# Designing a minibinder against a bacterial nucleoside hydrolase

The target is a bacterial inosine/uridine-preferring nucleoside hydrolase domain-containing protein.

Target sequence: MTGPPFAARPVLLDTDIGSDVDDALALGLVLSAPEALRLVTVSTLSGDAALRARIAARLLAIGGRSDVEVFVGEREPLLRRGRFSWFGHEGKALAPGPLAPVREEPAAERIVRAAREEDGLEIVAIGPMTNLARALALDPELPSRVAGLTIMGGHIRRVAIGSTVFAPGIDYNLCSDPEASLAVLGAGFATTLVPADVTLTTWMGAADVDALAAGGPLARALAALVRLWAPVQRDLFTGLGGEMDPDNQAFLHDPLTVLALLAPSALGFERLRIVPTIEGGVLRTLEVAQALGIGTAMRVATSVDAHAARRAIVERLTRG

Starting binder: SPLLRKALEKKLAKMTDERDRIIVKEAFEVLKQKNPDLDDPKEAEEIFDKKIHSLKKMGWIDE

This is the structural model for those sequences.
């Protein structure tokens, strides 16, 4: 068989890339598998969404994919005052050079257009839900036009990290725009959630970073970004009271979300009914019993073989 | 720890955003797990301030 037996699935990546390294790793993972995933476009959002678009565009050019256009989305949540941090490192570990095109069409309009033009479009959402909520406002039939929506978000069940137990409740992406999250989660997409419950157990170590640094141009760029991020992540996570493995260089939240679409065998899934609630401006993702018949049925990643997932992600990122 | 609760109450009294107050309260529960017997006021303040710093840097809270 000289080509793929199946057509590559068209993918739109909606991302707040630039600060945490994991969005860049997720982009790299999409690009590593062109026979399985065809990256149609990238949209950005949150805070300096234009700078985030330039970061994505630089990585696309480094990866030989300057044919992929990037679209700038919403800087602020729908209704609430936006919160984001700016570490000052954003984009600075990337060598200057050509960018893939960054376009002026609003990201919500591009999302609608992609869903209308691309049969079987998969949306991978690894940032706040604001762009998708805007796209729904433009086209309420959007959920019926896409094959699926895979979200890095939610905190459904308890997770233990070392001796520390994190009760279910809030996660950064969904809580960053609670009204948008409520709209998107209730809109009728075929939704897969990859929640913090699972992603907090999966990370890459120093040997994995060394493997990236020995790879091609994109892998080397990603290694530089991880090396910049690793001490920042350690300071932040230990400041939250978390316990980190001494070898942990980067949590793999967003790459695991891509893996759920690309090669899900390291993940276990359950079909759960989820009720999103907003109290005091805080969105929570509550699991409810099937028998109650309320909430929205979603495919939720509930377990991960962290070693297998780490290997699958790192091996793909280092090839090419 | 009563000292971590005192630090929490002092911070909450100065906050004006209900969302930020809720997030700080939720995050404080982790500090309580980790420090059940803490009795040094300087250490308690440092632990609490580091937690607040991390929340702000990550973009969880604004204040």
């Amino acid at each position: 068989m000289t080509g793929p037996p199946f057509a590559a699935r068209p993918v739109l990546l909606d991302t707040d890339i630039g600060s945490d390294v994991d969005d860049a790793l997720a982009l790299g993972l999409v690009l590593s598998a062109p026979e399985a995933l065809r990256l149609v476009t990238v949209s950005t959002l949150s805070g300096d969404a234009a700078l985030r678009a330039r970061i994505a565009a630089r990585l696309l050019a480094i990866g030989g994919r300057s044919d992929v256009e990037v679209f700038v989305g919403e800087r602020e949540p729908l209704l609430r005052r936006g919160r984001f941090s700016w570490f000052g490192h954003e984009g600075k570990a990337l060598a200057p050079g050509p960018l893939a095109p960054v376009r002026e069409e609003p990201a919500a309009e591009r999302i609608v257009r992609a869903a209308r033009e691309e049969d079987g479009l998969e949306i991978v959402a690894i940032g706040p839900m604001t762009n998708l909520a805007r796209a729904l406002a433009l086209d309420p039939e959007l959920p019926s036009r896409v094959a699926g929506l895979t979200i890095m978000g939610g905190h459904i069940r308890r997770v233990a990290i070392g001796s520390t137990v994190f009760a279910p409740g809030i996660d950064y992406n969904l809580c960053s725009d609670p009204e948008a999250s409520l709209a998107v989660l209730g809109a009728g997409f075929a939704t897969t959630l990859v929640p913090a419950d699972v992603t907090l157990t999966t990370w890459m170590g120093a040997a994995d970073v060394d493997a990236l640094a020995a790879g091609g141009p994109l892998a080397r760029a990603l290694a530089a970004l991880v090396r910049l991020w690793a001490p920042v992540q350690r300071d932040l996570f230990t400041g939250l009271g978390g316990e980190m493995d001494p070898d942990n260089q980067a949590f793999l939240h967003d790459p695991l979300t891509v893996l759920a679409l690309l090669a899900p065998s390291a993940l276990g899934f359950e079909r759960l009914r989820i009720v999103p609630t907003i109290e005091g401006g805080v969105l929570r993702t509550l699991e409810v019993a099937q028998a109650l018949g309320i909430g929205t049925a979603m495919r939720v990643a509930t377990s991960v073989d962290a070693h297998a997932a780490r290997r699958a992600i790192v091996e793909r990122l280092t090839r090419g | 720890s009563p000292l971590l609760r005192k630090a929490l109450e002092k911070k909450l009294a100065k906050m004006t955003d209900e969302r930020d107050r809720i997030i700080v309260k939720e995050a404080f529960e982790v500090l309580k797990q980790k420090n059940p017997d803490l009795d040094d006021p300087k250490e308690a303040e440092e632990i609490f301030d580091k937690k607040i710093h991390s929340l702000k840097k990550m973009g969880w809270i604004d204040e």

All structures and outcomes here are computed predictions of the interface, and none has been checked by experiment.

## Design 1

How do R19K in helix 2 and D62E near the binder's C-terminus compare with the starting baseline?

Result: The pair is predicted to be deleterious. K19 keeps arginine's backbone hydrogen bonds but stops resting against target R83, while its positive charge stays nearby. E62 preserves the salt bridge to target R81. Lost packing may be responsible, and the baseline stays.

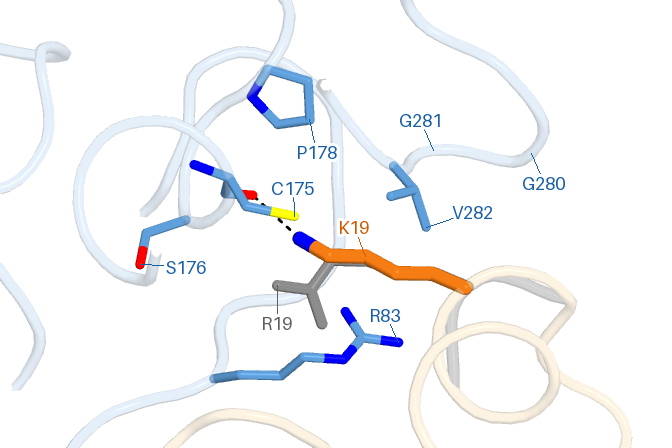
R19K near target R83, G281 and V282, with the old side chain gray, the new one orange and target residues blue. Throughout, dashed lines are the polar contacts of just the one model drawn; the text follows the consensus of the predictions, so the two can differ.

## Design 2

What happens with E18A, V30L and Q33F, all in helix 2?

Result: These mutations are predicted to be deleterious. A18 only grazes target G280, and L30 keeps target F166 but loses G241. Phenylalanine cannot reproduce Q33's hydrogen bond to the backbone of target V165, and it makes no lasting contact. Any of these losses could contribute. None of the mutations is kept.

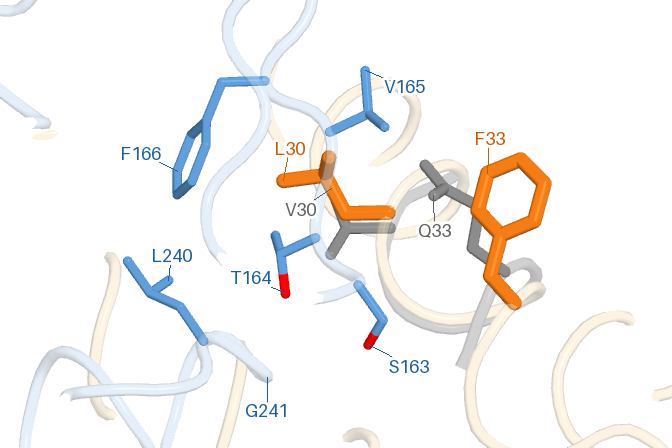
V30L and Q33F near target V165, F166 and G241.

## Design 3

What follows from E18Q and K34R in helix 2, with I61E in the C-terminal loop?

Result: The predicted effect is strongly deleterious. In the baseline, binder E18 lies against target G280, K34 pairs with target E243, and I61 brushes target R83. The variant cannot be placed reliably, so no contacts explain the drop. The baseline stands.

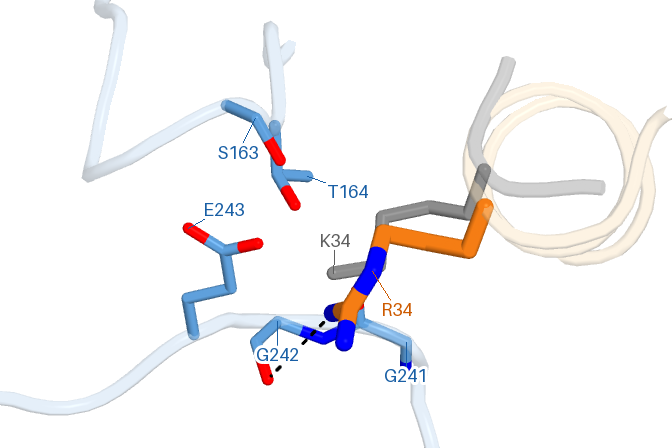
K34R near target G241, G242 and E243.

## Design 4

How does helix 3 respond to K51F and K57Y?

Result: Together they are predicted to be strongly beneficial. F51 gives up a hydrogen bond to the backbone of target L240 but still lies against that residue. Y57 stays against target F87 while leaving L236. Binder K50 also gains a salt bridge to target D235.

Aromatic rings plausibly suit these hydrophobic partners better than charged lysines do, though the credit cannot be divided. Both mutations enter the baseline.

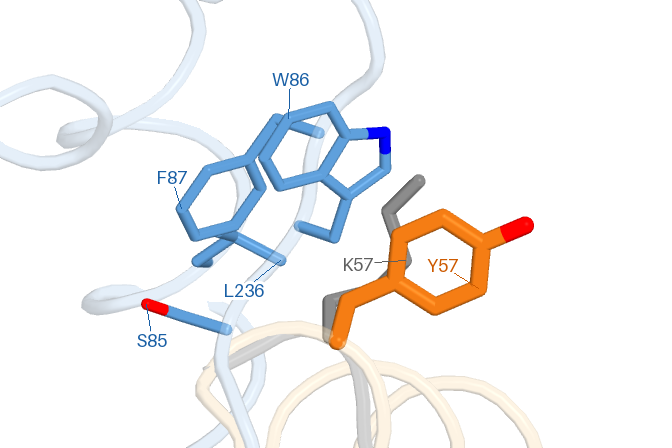
K57Y near target F87 and L236.

## Design 5

What do E26D and K34R do in helix 2?

Result: The combination is predicted to be neutral. The shorter D26 still pairs with target R284. R34 adds a salt bridge to target E243 and a hydrogen bond to the G241 backbone, without overall gain. Its tolerance here suggests that K34R alone does not explain design 3. The baseline is unchanged.

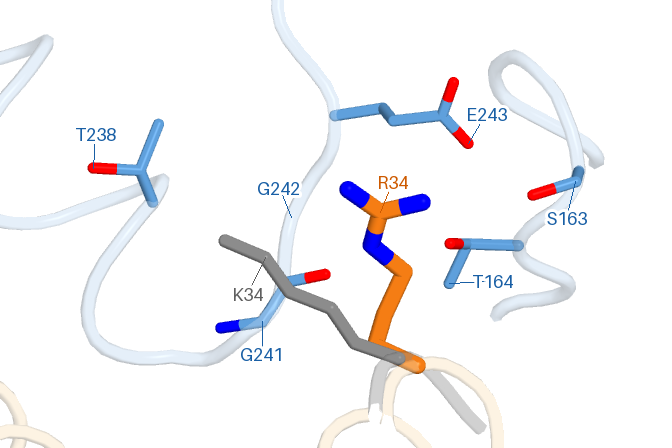
K34R near target G241 and E243.

## Design 6

What comes of S54F and M58V in helix 3?

Result: A strongly deleterious effect is predicted. F54 keeps serine's neighbors but loses its hydrogen bond to the backbone of target L236. The shorter V58 no longer reaches target L240, and binder K50 loses target D235 and G239. A bulky ring beside a shortened side chain may seat the helix poorly. Both are dropped.

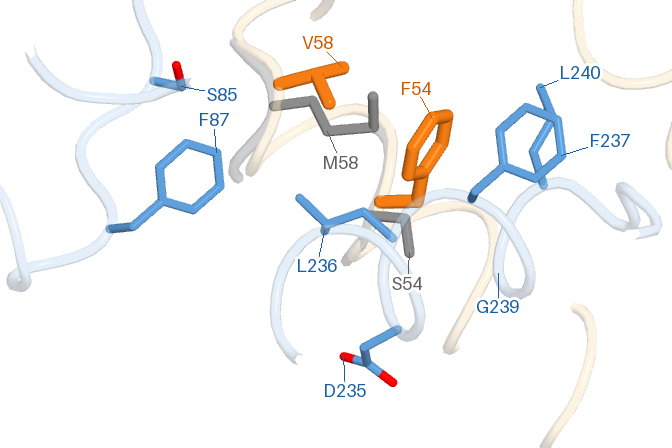
S54F and M58V near target L236, G239 and L240.

## Design 7

How does the binder fare with K6E in helix 1, E26D in helix 2 and N35Y in the following loop?

Result: This set is predicted to be beneficial. D26 keeps the salt bridge to target R284 and now touches I170. Binder positions 6 and 35 make no lasting target contact before or after. Since E26D also appears in the neutral design 5, the other mutations may help indirectly, but the contacts leave the cause open. All three join the baseline.

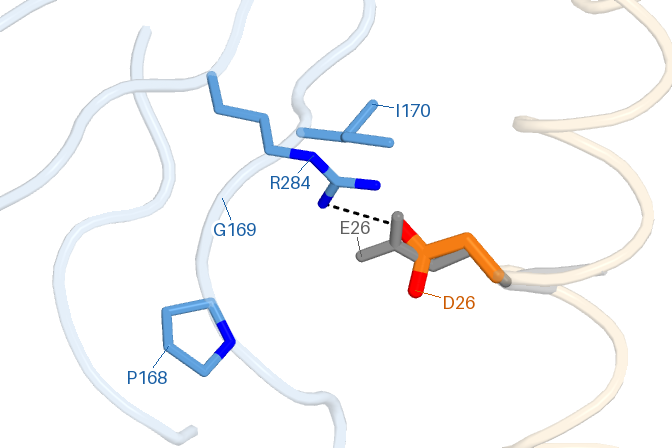
E26D near target I170 and R284.

## Design 8

What is the effect of D20N in helix 2 with I47K in helix 3?

Result: The prediction is beneficial. N20 replaces a salt bridge to target R83 with a hydrogen bond, so a charge is apparently unnecessary here. Position 47 stays off the interface, while binder K34 regains its starting salt bridge to target E243. Neither mutation can be credited alone, and both are carried forward.

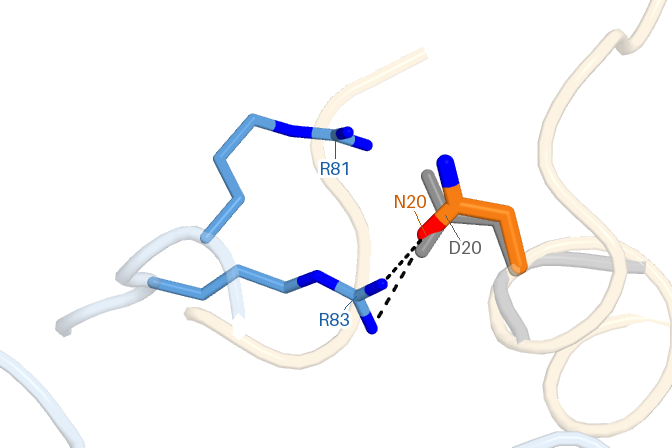
D20N near target R81 and R83.

## Design 9

What happens with L31A in helix 2, L55I in helix 3 and I61F in the C-terminal loop?

Result: They are predicted to be strongly deleterious, and no dependable binding arrangement emerges. In the baseline, binder L55 rests on target L240, L31 grazes the same patch, and I61 skims target R83. Changing the leucines might disturb how the helices support each other, but contacts cannot confirm this. The baseline holds.

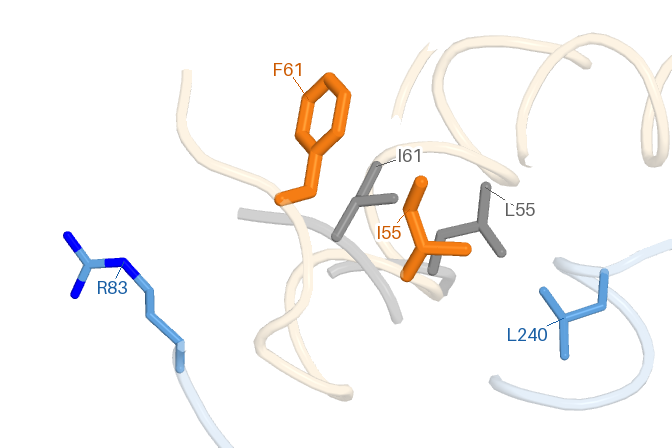
L55I and I61F near target L240 and R83.

## Design 10

How do K34N in helix 2 and W60M in the C-terminal loop perform?

Result: The pair is predicted to be deleterious. N34 exchanges the salt bridge to target E243 for hydrogen bonds to T164 and the G241 backbone. M60 retains target Y172 but loses I170 and D171, probably because a thin chain covers less surface than tryptophan's rings. Binder S54 also loses its hydrogen bond. Neither mutation is kept.

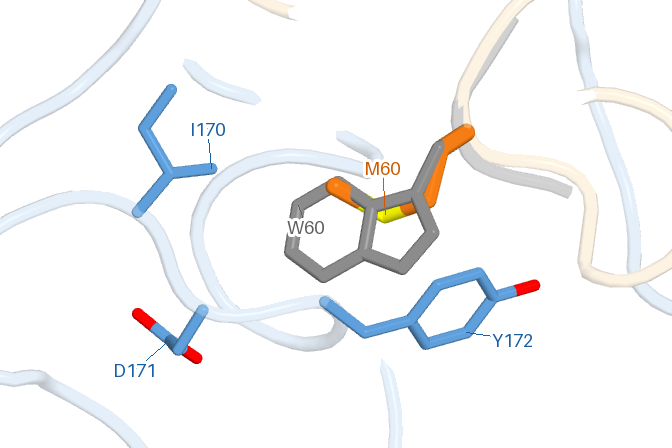
W60M near target I170, D171 and Y172.

## Design 11

What about Q33D in helix 2, with F51Y and L55S in helix 3?

Result: The predicted outcome is strongly deleterious. The variant has no trustworthy placement, so only the old contacts are available: binder Q33 bonds to the backbone of target V165, while F51 and L55 cover target L240. Hydroxyl groups may suit that leucine poorly, and aspartate cannot donate glutamine's hydrogen bond. The baseline remains.

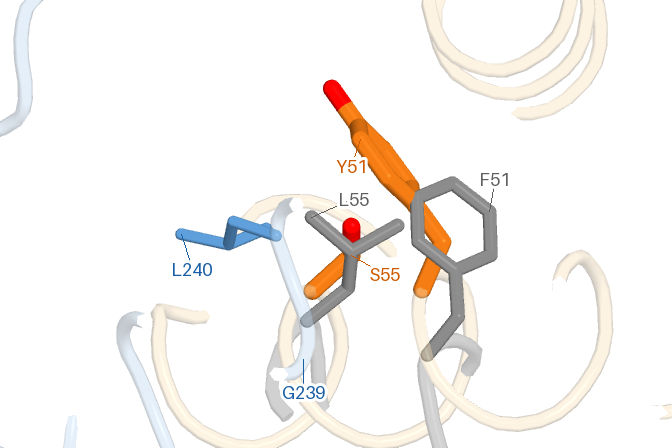
F51Y and L55S near target G239 and L240.

## Design 12

How does helix 2 take R19I and I22M?

Result: These changes are predicted to be strongly deleterious. I19 removes a positive charge near target R83 and touches R80, but loses V282 and the backbone hydrogen bond to G280. M22 also loses target V282. Weaker anchoring on this part of the target may outweigh any relief of charge repulsion. Both are discarded.

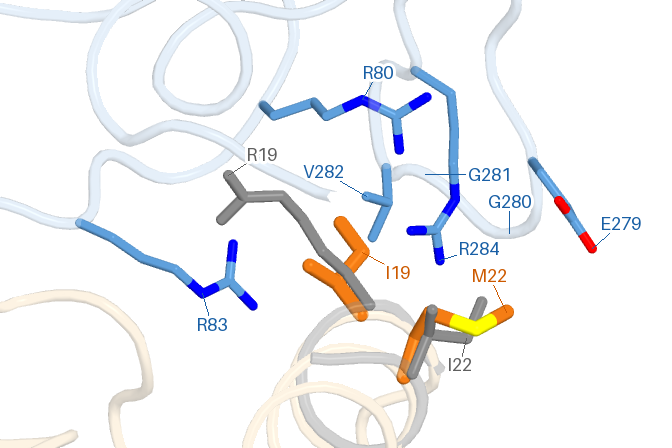
R19I and I22M near target R83, G280 and V282.

## Design 13

What if I22M is paired with V30S, also in helix 2?

Result: This pairing is predicted to be deleterious. M22 now touches target E279 and V282 but leaves G280. S30 keeps target F166 and trades contact with G241 for a hydrogen bond to the L240 backbone. The binder's K34 salt bridge disappears. Compact, branched side chains may fit these positions better, and the baseline keeps them.

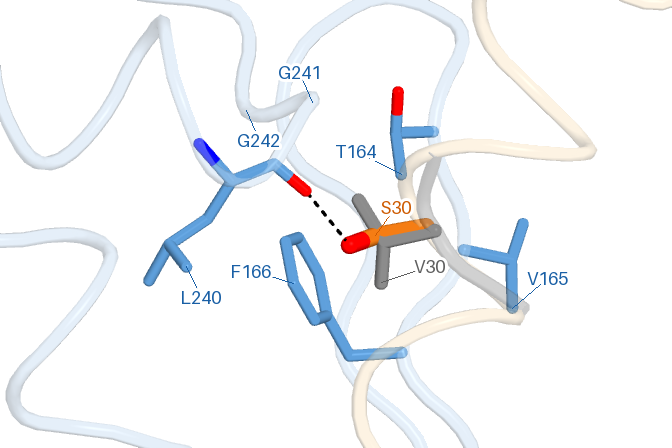
V30S near target F166, L240 and G241.

## Design 14

What do D17E, just before helix 2, and H53Y in helix 3 change?

Result: Their predicted effect is neutral. E17 keeps the salt bridge to target R81 but loses that to R83. Y53 settles against target L236, which histidine only grazes. The changes may offset each other, or each may matter little. The baseline is retained.

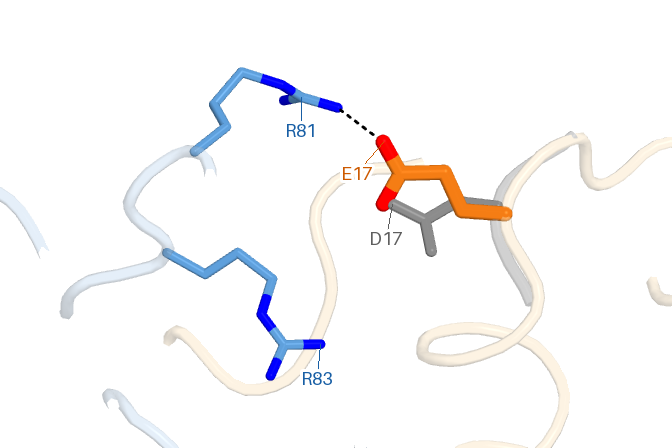
D17E near target R81 and R83.

## Design 15

How do N20A in helix 2, M58V in helix 3 and W60M in the C-terminal loop combine?

Result: Together they are predicted to be deleterious. A20 cannot hydrogen-bond to target R83. V58 gains a backbone hydrogen bond to target S85 but leaves L236 and L240, and M60 again loses target I170 and D171. The smaller side chains seem to leave too much surface uncovered. None is adopted.

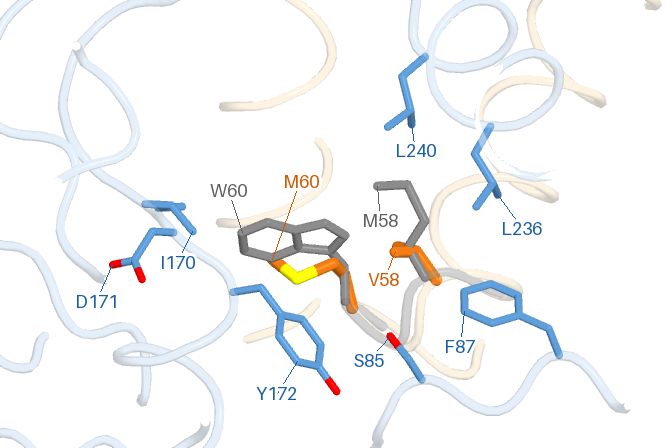
M58V and W60M near target I170, Y172, L236 and L240.

## Design 16

What follows from S54W in helix 3 and D62T in the C-terminal loop?

Result: The two are predicted to be deleterious. W54 reaches target F87 and V232 and hydrogen-bonds to D235, but loses serine's bond to the L236 backbone. Uncharged T62 gives up the salt bridges to target R81 and R83, and binder D17 also loses R81. Lost charge pairing may outweigh the added packing. The baseline stays.

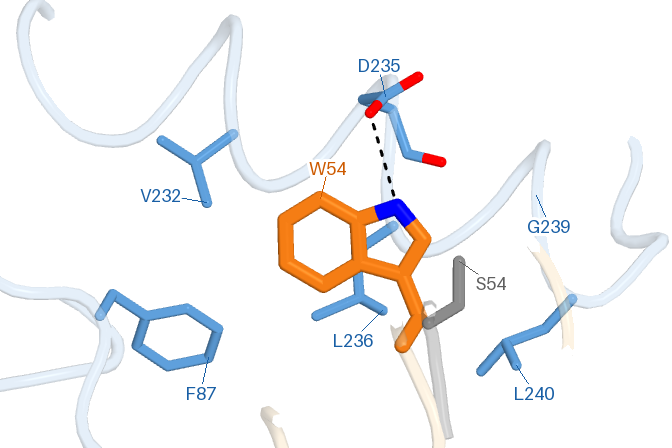
S54W near target F87, V232, D235 and L236.

## Design 17

What happens with E18G and K34V in helix 2, plus S54K in helix 3?

Result: This set is predicted to be strongly deleterious, with no credible placement from which to read contacts. Glycine may loosen the helix near target G280, valine cannot pair with target E243, and lysine brings bulk and charge beside target L236 and L240. These explanations remain conjecture, and the baseline is kept.

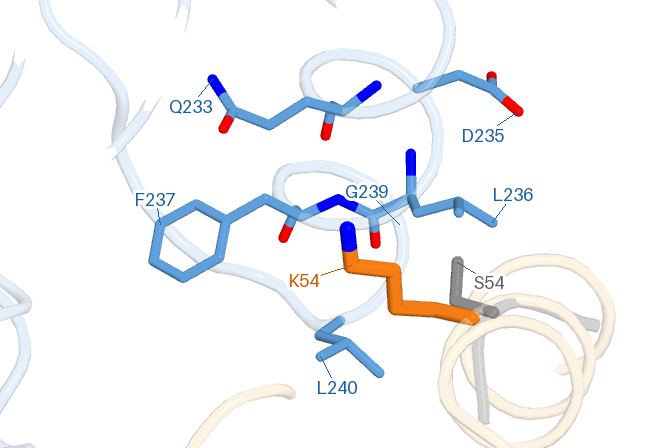
S54K, laid onto the baseline's pose, near target L236, G239 and L240.

## What the predictions favor

The best binder is design 8, carrying K6E, D20N, E26D, N35Y, I47K, K51F and K57Y. Its modelled interface is confident and far better than the starting one.

Final binder: SPLLREALEKKLAKMTDERNRIIVKDAFEVLKQKYPDLDDPKEAEEKFDKFIHSLKYMGWIDE

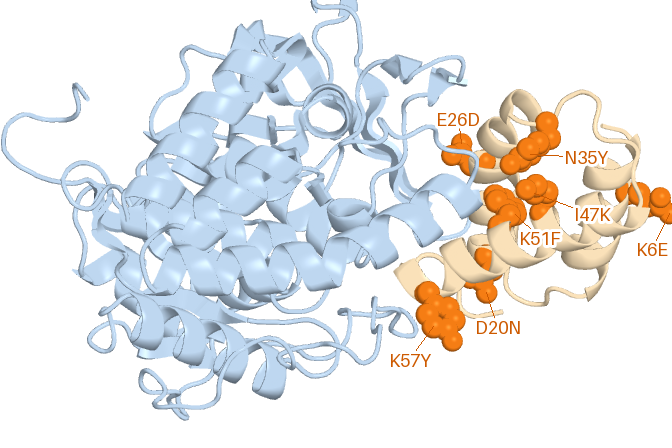
The final complex, with the target pale blue, the binder pale orange and side chains that differ from the start as orange spheres.

Because mutations always come in groups, the preferences at single positions are inferences.

Around target F87, L236 and L240, the predictions favor hydrophobic cover from binder F51, L55, Y57 and M58, with the aromatic pair giving the largest gain. Small S54 hydrogen-bonds to the target backbone there. Binder W60 supplies a broad ring against target I170, D171 and Y172.

Along helix 2, they favor R19 and I22 against target G280 to V282, V30 against target F166 and G241, and Q33 as a hydrogen-bond donor to target V165.

The charged positions complement the target: acidic binder residues 17 and 62 face R81 and R83, acidic 26 faces R284, and basic 34 and 50 face E243 and D235. Neutral, polar N20 suffices beside target R83.

The predictions argue against designs that enlarge binder position 54, shrink 58 or 60, put polar groups at 51 and 55, or remove the charge at 34 or 62. Added contacts alone are a poor guide when they displace existing ones.